# Nanobody loops against NADH-quinone oxidoreductase subunit E

The target is bacterial NADH-quinone oxidoreductase subunit E: MSDNALYIDEMMDQYPAKPESLIVILQEIQNKYGFISGDAMRLASEHVHVPLTQAYAVATFYQSFRLDPVGEHEIKVCLGTACHLKGGQRLVEDLERRLHVESGGTTEDMRFTLNTVNCVGACALAPVVSVDNQYHPNATAKKMEKVLKSLTDPSLEEMEGTGNA

The starting nanobody, numbered sequentially along its chain: QVQLVESGGGLVQAGGSLRLSCAASGITSGLNSMAWYRQDPGKQRALVARIINPGNIIYDDSVKGRFTISRDNAKNTVHLQMNSLKPEDTAVYYCNAVNAYKLVDYWGQGTQVTVSS

The two are predicted to dock like this:
Amino acid sequence: MSDNALYIDEMMDQYPAKPESLIVILQEIQNKYGFISGDAMRLASEHVHVPLTQAYAVATFYQSFRLDPVGEHEIKVCLGTACHLKGGQRLVEDLERRLHVESGGTTEDMRFTLNTVNCVGACALAPVVSVDNQYHPNATAKKMEKVLKSLTDPSLEEMEGTGNA
Amino acid sequence: QVQLVESGGGLVQAGGSLRLSCAASGITSGLNSMAWYRQDPGKQRALVARIINPGNIIYDDSVKGRFTISRDNAKNTVHLQMNSLKPEDTAVYYCNAVNAYKLVDYWGQGTQVTVSS
């Protein structure tokens, strides 16, 4: 039996059930889980006896907290001036369709998070996509398709790709 | 269901090196972090190292500079490179993976590391 509440409850029991414990509890959650999910926020707010909306207000005040899921791989499409002019927005739209997410979102299988970023300079490399902080210059939809397939489980990807002509 | 299989443990002389590997299989999507824990006789499992999406790494102070955690995304594996091993590093090492939406931990069966003086 997977008991998510039991594990997180044990961690929280190490801290006083008071509002002052909220920040350290959110830090512990993020250090283990990578971001603070809605369920984790609810459990934390209940433990420290603050309304959920107040817990979110505190968490959003501190820029170090992640409230959005972050997938196994983070894709960042540059929409700076040069990259935008060379089709960065179209590349975002293609990735949104391919991944079935909107920019800022994470795929349902938690493999990919798609974001946009601004950059300054680097016109000769546009459009640029970053995957896990590795830059892919002169990115195209086909180039990115190959990159995404290489990041999927190789055994599953190989079986699914076997029939393609 | 996620299955974790550790390998690479064994006997090594003090000052030597080992590389632990952990392969994740099954429904591996959604794993937000992977980690190595150790368990000493009569004690609870203790974190050794954790790698957290999109790339943050946490080490226990006792292993900083000697151990390196890394993740091979293409093979769904996490590794622990253990250098400058000491007899105090003798323990059973467990692979851990975490799904942050489900708030669920997965554990391997453990691999023995023994460091002789």
């Amino acid at each position: 039996m997977s008991d998510n509440a039991l594990y997180i409850d044990e961690m929280m029991d190490q801290y006083p059930a008071k509002p002052e414990s909220l920040i350290v509890i959110l830090q512990e959650i993020q250090n283990k889980y990578g971001f603070i999910s809605g369920d984790a926020m609810r459990l934390a707010s209940e433990h420290v006896h603050v309304p959920l909306t107040q817990a979110y207000a505190v968490a959003t005040f501190y820029q170090s907290f992640r409230l959005d899921p972050v997938g196994e791989h983070e894709i960042k499409v540059c929409l700076g001036t040069a990259c935008h002019l060379k089709g960065g927005q179209r590349l975002v739209e293609d990735l949104e369709r391919r991944l079935h997410v909107e920019s800022g979102g994470t795929t349902e299988d938690m493999r990919f998070t798609l974001n946009t970023v601004n950059c300054v300079g680097a016109c000769a490399l546009a459009p640029v996509v970053s995957v896990d902080n590795q830059y892919h210059p002169n990115a195209t939809a086909k180039k990115m398709e190959k990159v995404l397939k290489s990041l999927t489980d190789p055994s599953l990807e190989e079986m699914e790709g076997t029939g393609n002509a | 269901q996620v299955q974790l299989v550790e390998s690479g443990g064994g006997l090594v002389q003090a000052g030597g090196s080992l590389r632990l590997s952990c392969a994740a299989s099954g429904i591996t999507s959604g794993l937000n972090s992977m980690a190595w824990y150790r368990q000493d006789p009569g004690k609870q499992r203790a974190l050794v190292a954790r790698i957290i999406n999109p790339g943050n790494i946490i080490y226990d102070d006792s292993v900083k500079g000697r151990f390196t955690i890394s993740r091979d995304n293409a093979k769904n594996t996490v590794h622990l490179q253990m250098n400058s091993l000491k007899p105090e590093d003798t323990a059973v090492y467990y692979c851990n993976a975490v799904n942050a939406y489900k708030l669920v931990d997965y554990w391997g069966q453990g691999t023995q590391v023994t460091v002789s003086s």

All structures and changes in binding described here are computed predictions, not measurements.

## CDR3 and CDR1

The first design carries p.Tyr101Ser in CDR3, which is predicted to improve binding. Tyrosine rests against target Phe35, Pro69 and Met110, whereas serine only grazes Phe35, Ser37 and Asp39. Elsewhere, binder Asn53 gains a hydrogen bond to the backbone of target Val70, while binder Asn32 and Pro54 reach target Phe35 and His73, respectively. Removing the ring may let the other loops settle closer. This design becomes the parent sequence.

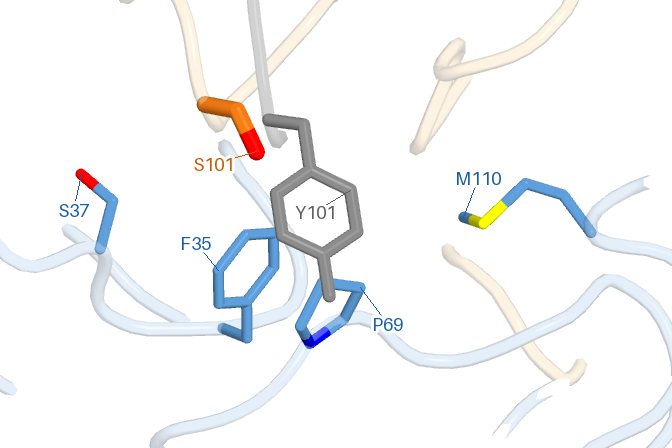
Binder p.Tyr101Ser, with the old side chain gray, the new one orange and target Phe35, Ser37, Pro69 and Met110 blue. Here and below, any dashes link polar atoms that lie close in one sampled model; some don't hold up in repeat predictions, and the text doesn't count them.

With p.Gly30Ile in CDR1, predicted affinity falls. Glycine has no consistent partner in the parent sequence, and isoleucine finds target Arg111. However, the nanobody repositions, separating its Asn32 from target Phe35 and its Leu103 from target Asp39. The new contact apparently does not repay those losses.

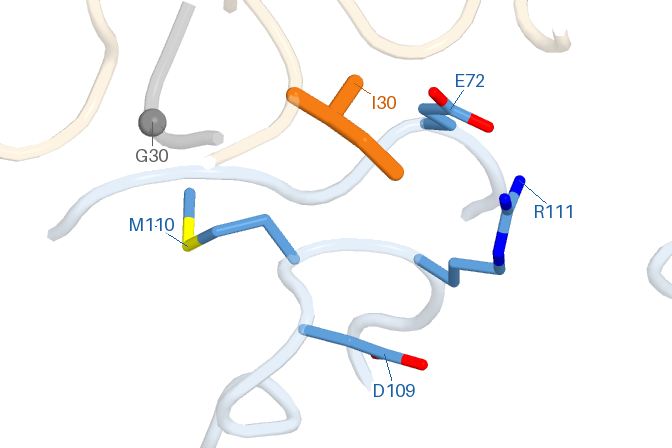
Binder p.Gly30Ile near target Asp109, Met110 and Arg111, with the old binder laid onto the new pose.

## CDR2 at target Asn31 and the Val70–Glu72 loop

The CDR2 replacement p.Ile58Val is predicted to be tolerated, with essentially no change. Valine, one carbon shorter, gives up isoleucine's contact with target Asn31, suggesting that this contact contributes little. The parent sequence keeps isoleucine.

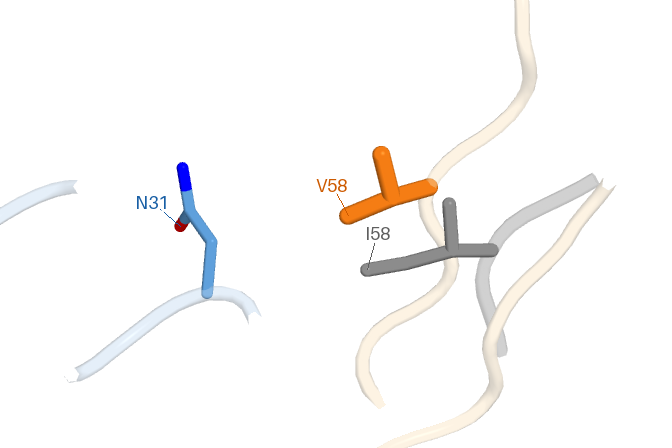
Binder p.Ile58Val beside target Asn31.

Next comes p.Asn53Ser, and the modelled interface deteriorates. Asparagine lies along target Val70, Gly71 and Glu72 and hydrogen-bonds to the Val70 backbone. Serine merely brushes the last two, and the binder moves, taking its Pro54 away from target Val70 and His73. Despite a new hydrogen bond from binder Asn73 to target Glu72, serine seems too short to anchor the loop.

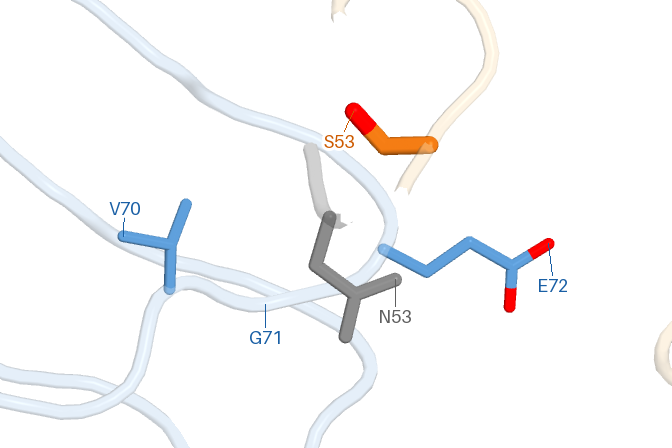
Binder p.Asn53Ser beside target Val70, Gly71 and Glu72.

At the same position, p.Asn53Lys is predicted to be severely damaging. No reliable binding arrangement emerges, so lysine's contacts cannot be compared with asparagine's. A positive charge might seem suited to target Glu72, but the two replacements together suggest a need for asparagine's particular length and amide group. Asn53 stays.

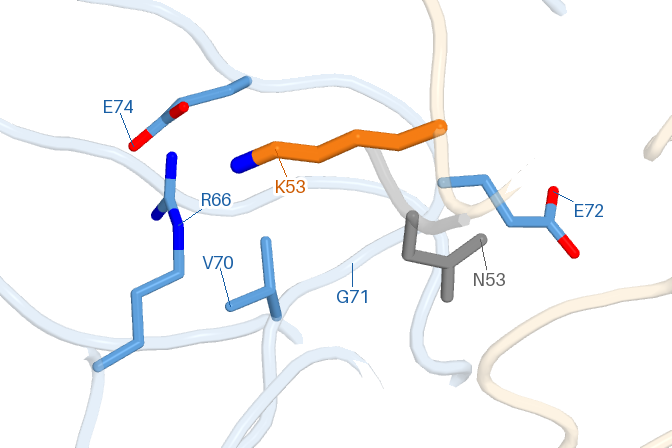
Binder p.Asn53Lys, laid onto the earlier pose, near target Val70, Gly71, Glu72 and Glu74.

One residue along, p.Pro54His is predicted to impair binding. Proline touches target Val70, His73 and Glu74; histidine keeps only Val70 and Glu74. The nanobody is displaced, and its Asn53 loses both the hydrogen bond to target Val70 and the contact with Gly71. The larger ring probably pushes CDR2 out of place.

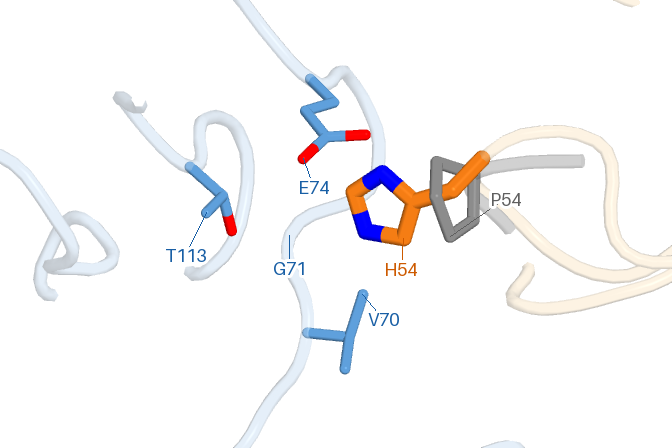
Binder p.Pro54His near target Val70, Gly71 and Glu74, with the old binder laid onto the new pose.

With p.Pro54Gly, predicted affinity rises. Proline's contacts give way to backbone-to-backbone hydrogen bonds with target Gly71 and Glu72. Glycine has the backbone NH that proline lacks and no side chain, which plausibly allows this close approach. Binder Asn56 also gains a hydrogen bond to target Asn133, and framework Asn73 reaches target Leu151. The design becomes the parent sequence, carrying Ser101 and Gly54.

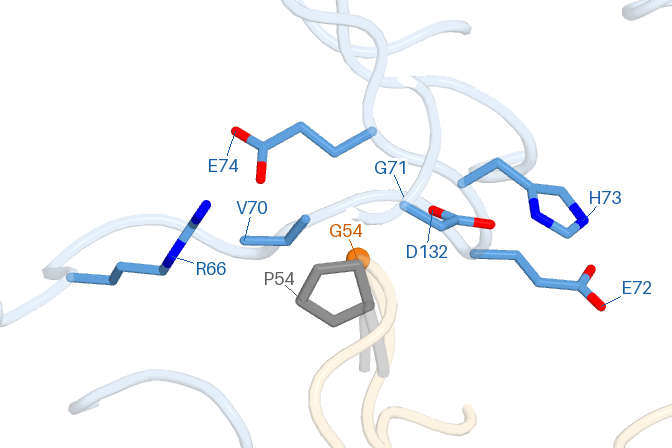
Binder p.Pro54Gly beside target Val70, Gly71, Glu72, His73 and Glu74.

## CDR3 and CDR2 around target Tyr33 and Asn133

In CDR3, p.Leu103Val is predicted to be damaging. Leucine nestles against target Ile8, Tyr33 and Asp39. Valine keeps Ile8 and Asp39 and meets Ala40, but no longer reaches Tyr33. Leucine's extra length likely fills this partly hydrophobic site better, and it is retained.

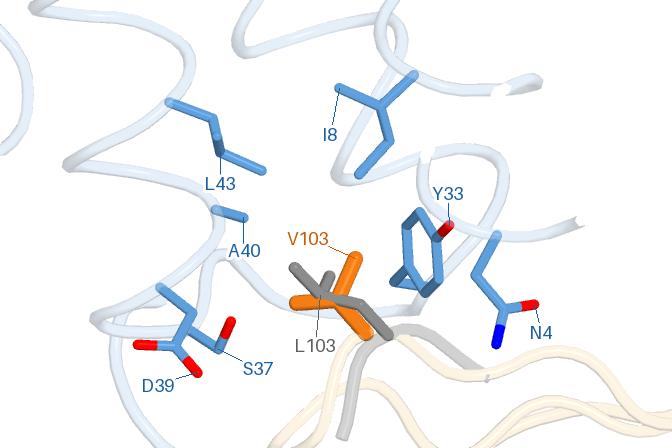
Binder p.Leu103Val among target Ile8, Tyr33, Asp39 and Ala40.

The modelled interface deteriorates with p.Asn56Trp in CDR2. Asparagine's hydrogen bond to target Asn133 is exchanged for tryptophan's contact with target Arg66, and binder Asn53 loses some contact with target Val70. Aromatic rings often pair well with arginine, but the small polar side chain appears to fit this spot better.

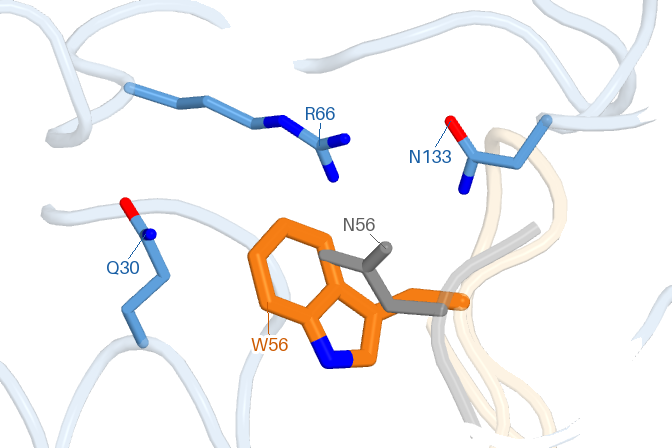
Binder p.Asn56Trp near target Gln30, Arg66 and Asn133.

The replacement p.Gly54Ser is predicted to impair binding severely. Where glycine makes backbone hydrogen bonds to target Gly71 and Glu72, serine yields no dependable model of the complex. That close approach may leave no room for even a small side chain, although this cannot be confirmed from contacts. Gly54 stays.

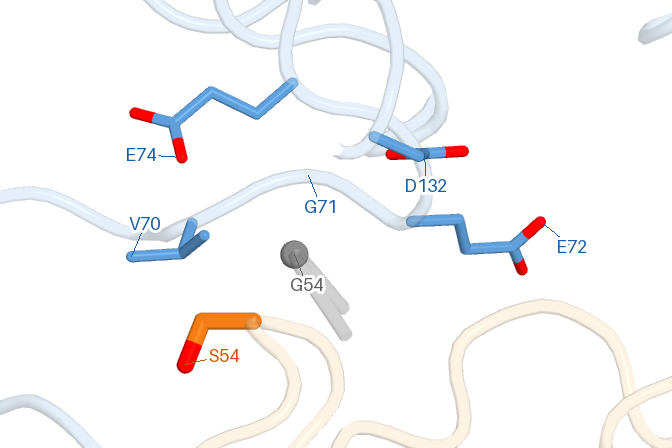
Binder p.Gly54Ser near target Val70, Gly71 and Glu72.

Returning to CDR3 with p.Ser101Tyr, predicted affinity falls. Serine only skims target Phe35 and Asp39, while the restored tyrosine leans on Phe35 and Pro69. The contacts alone do not explain the drop, but it agrees with the first design: serine is preferred with either proline or glycine at binder position 54.

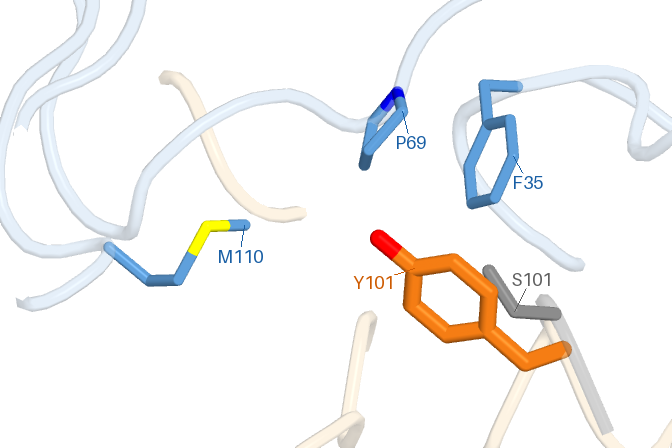
Binder p.Ser101Tyr beside target Phe35, Pro69 and Met110.

For p.Arg50Ser in CDR2, predicted affinity falls sharply. Arginine lies against target Lys32 even though both are positively charged. Serine has no lasting contact, and the hydrogen bond from binder Asn56 to target Asn133 disappears. Relieving the repulsion might have been expected to help, so arginine's bulk, or its support of CDR2, probably matters more. The parent sequence keeps Arg50.

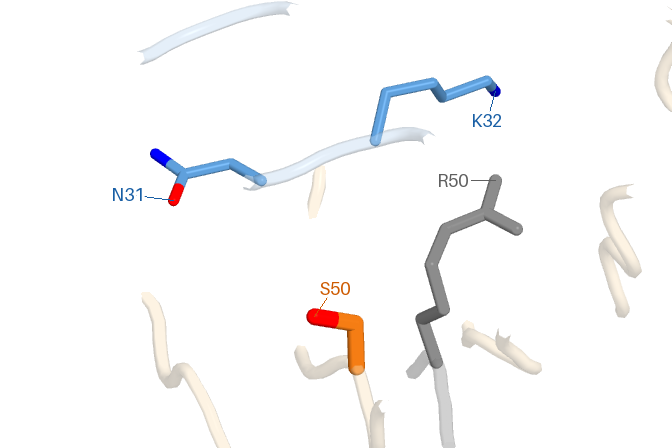
Binder p.Arg50Ser near target Asn31 and Lys32.

The CDR3 replacement p.Ala100Gly is predicted to be advantageous. Alanine presses against target Tyr33 and Phe35, whereas glycine makes only glancing contact with these and Ser37. A like-charge approach between binder Asp72 and target Glu157 also disappears, but it does so with p.Leu103Val too, making it a weak explanation. Extra room or flexibility in CDR3 may be responsible. Gly100 joins the parent sequence.

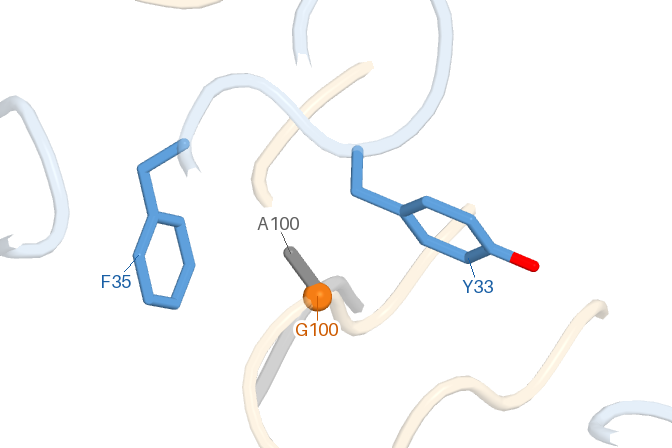
Binder p.Ala100Gly beside target Tyr33 and Phe35.

## CDR2 and CDR1 near target Asp132, Phe35 and Arg66

Introducing p.Gly55Trp into CDR2 is predicted to impair binding. Glycine sits lightly against target Glu72, Asp132 and Asn133. Tryptophan makes firmer contact with Asp132, but neighbouring binder Asn56 loses its hydrogen bond to target Asn133. A large ring seems poorly suited to this polar patch, and glycine remains.

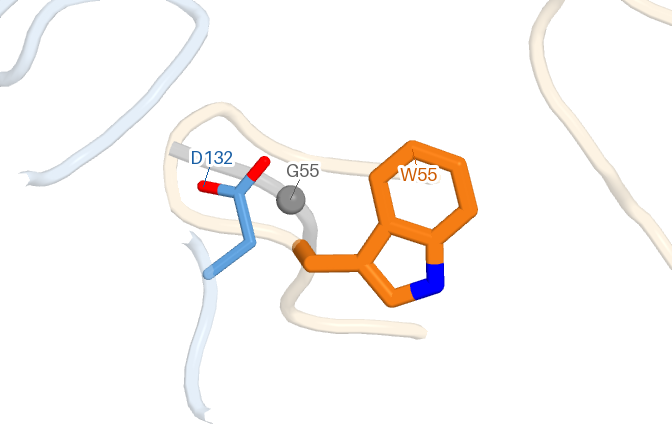
Binder p.Gly55Trp beside target Asp132.

With p.Asn32Ile in CDR1, the modelled interface deteriorates. Asparagine touches target Phe35, and isoleucine adds Tyr33. The nanobody moves, and CDR1 gains backbone hydrogen bonds with target Asp109 and Glu72. Meanwhile, binder Gly54 loses its bonds to target Gly71 and Glu72. The gains in CDR1 apparently cannot compensate for loosening CDR2, so Asn32 stays.

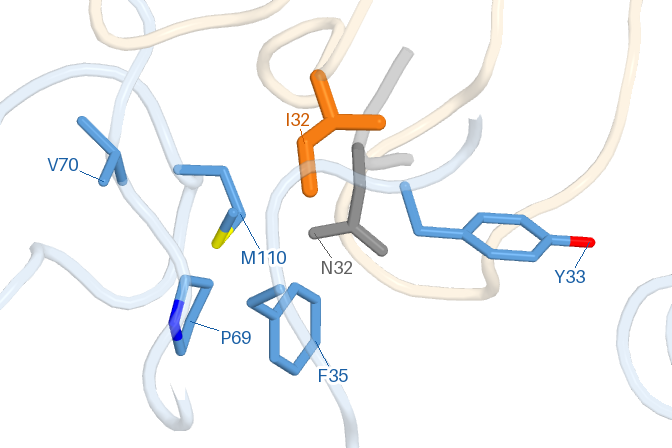
Binder p.Asn32Ile near target Tyr33, Phe35 and Pro69.

In CDR2, p.Gly54Asp is predicted to be highly damaging. Aspartate forms a salt bridge with target Arg66 and touches Val70, but glycine's backbone hydrogen bonds are gone. As the binder reorients, its Asn56 parts from target Asn133 and its Arg71 from target Glu72. As with histidine and serine, the side chain probably obstructs the close backbone pairing, and the design is not carried forward.

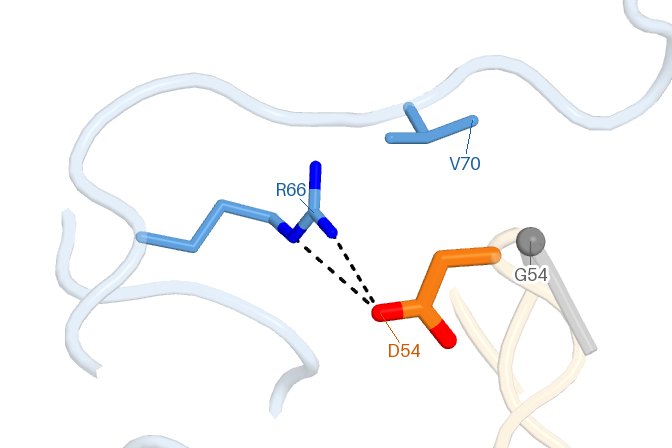
Binder p.Gly54Asp near target Arg66 and Val70, with the old binder laid onto the new pose.

## The whole interface

The best design combines p.Pro54Gly, p.Ala100Gly and p.Tyr101Ser. Its predicted binding is far better than that of the starting nanobody, and its interface is modelled with moderate confidence.

Its sequence is: QVQLVESGGGLVQAGGSLRLSCAASGITSGLNSMAWYRQDPGKQRALVARIINGGNIIYDDSVKGRFTISRDNAKNTVHLQMNSLKPEDTAVYYCNAVNGSKLVDYWGQGTQVTVSS

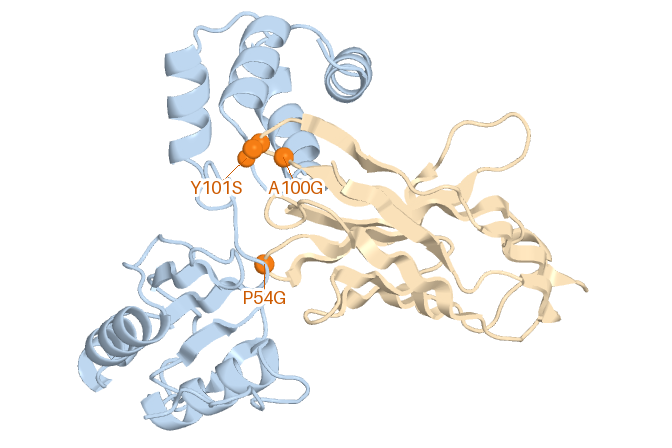
The final complex, with the target pale blue, the binder pale orange and side chains that differ from the start as orange spheres.

The predictions favor a CDR2 that lies close along the target's Val70–Glu72 loop. On the binder, that means asparagine at 53 to bond with the target backbone, glycine at 54 and 55, and asparagine at 56 to bond with target Asn133. Arg50 is preferred over serine despite facing target Lys32, while position 58 accepts isoleucine or valine.

In CDR3, they favor small residues at 100 and 101, beside target Phe35, and leucine at 103, long enough to reach target Tyr33. Binder Ser33, Val98 and Asp105 also engage target Lys32, the last through a salt bridge, though none is varied here.

The main things to avoid are shortening binder Arg50 or Leu103, replacing Asn53 or Gly54, and adding bulk at 30, 32, 55, 56 or 101. On this target, a new hydrophobic contact or salt bridge is predicted to be a poor trade when it disturbs the hydrogen bonds of CDR2.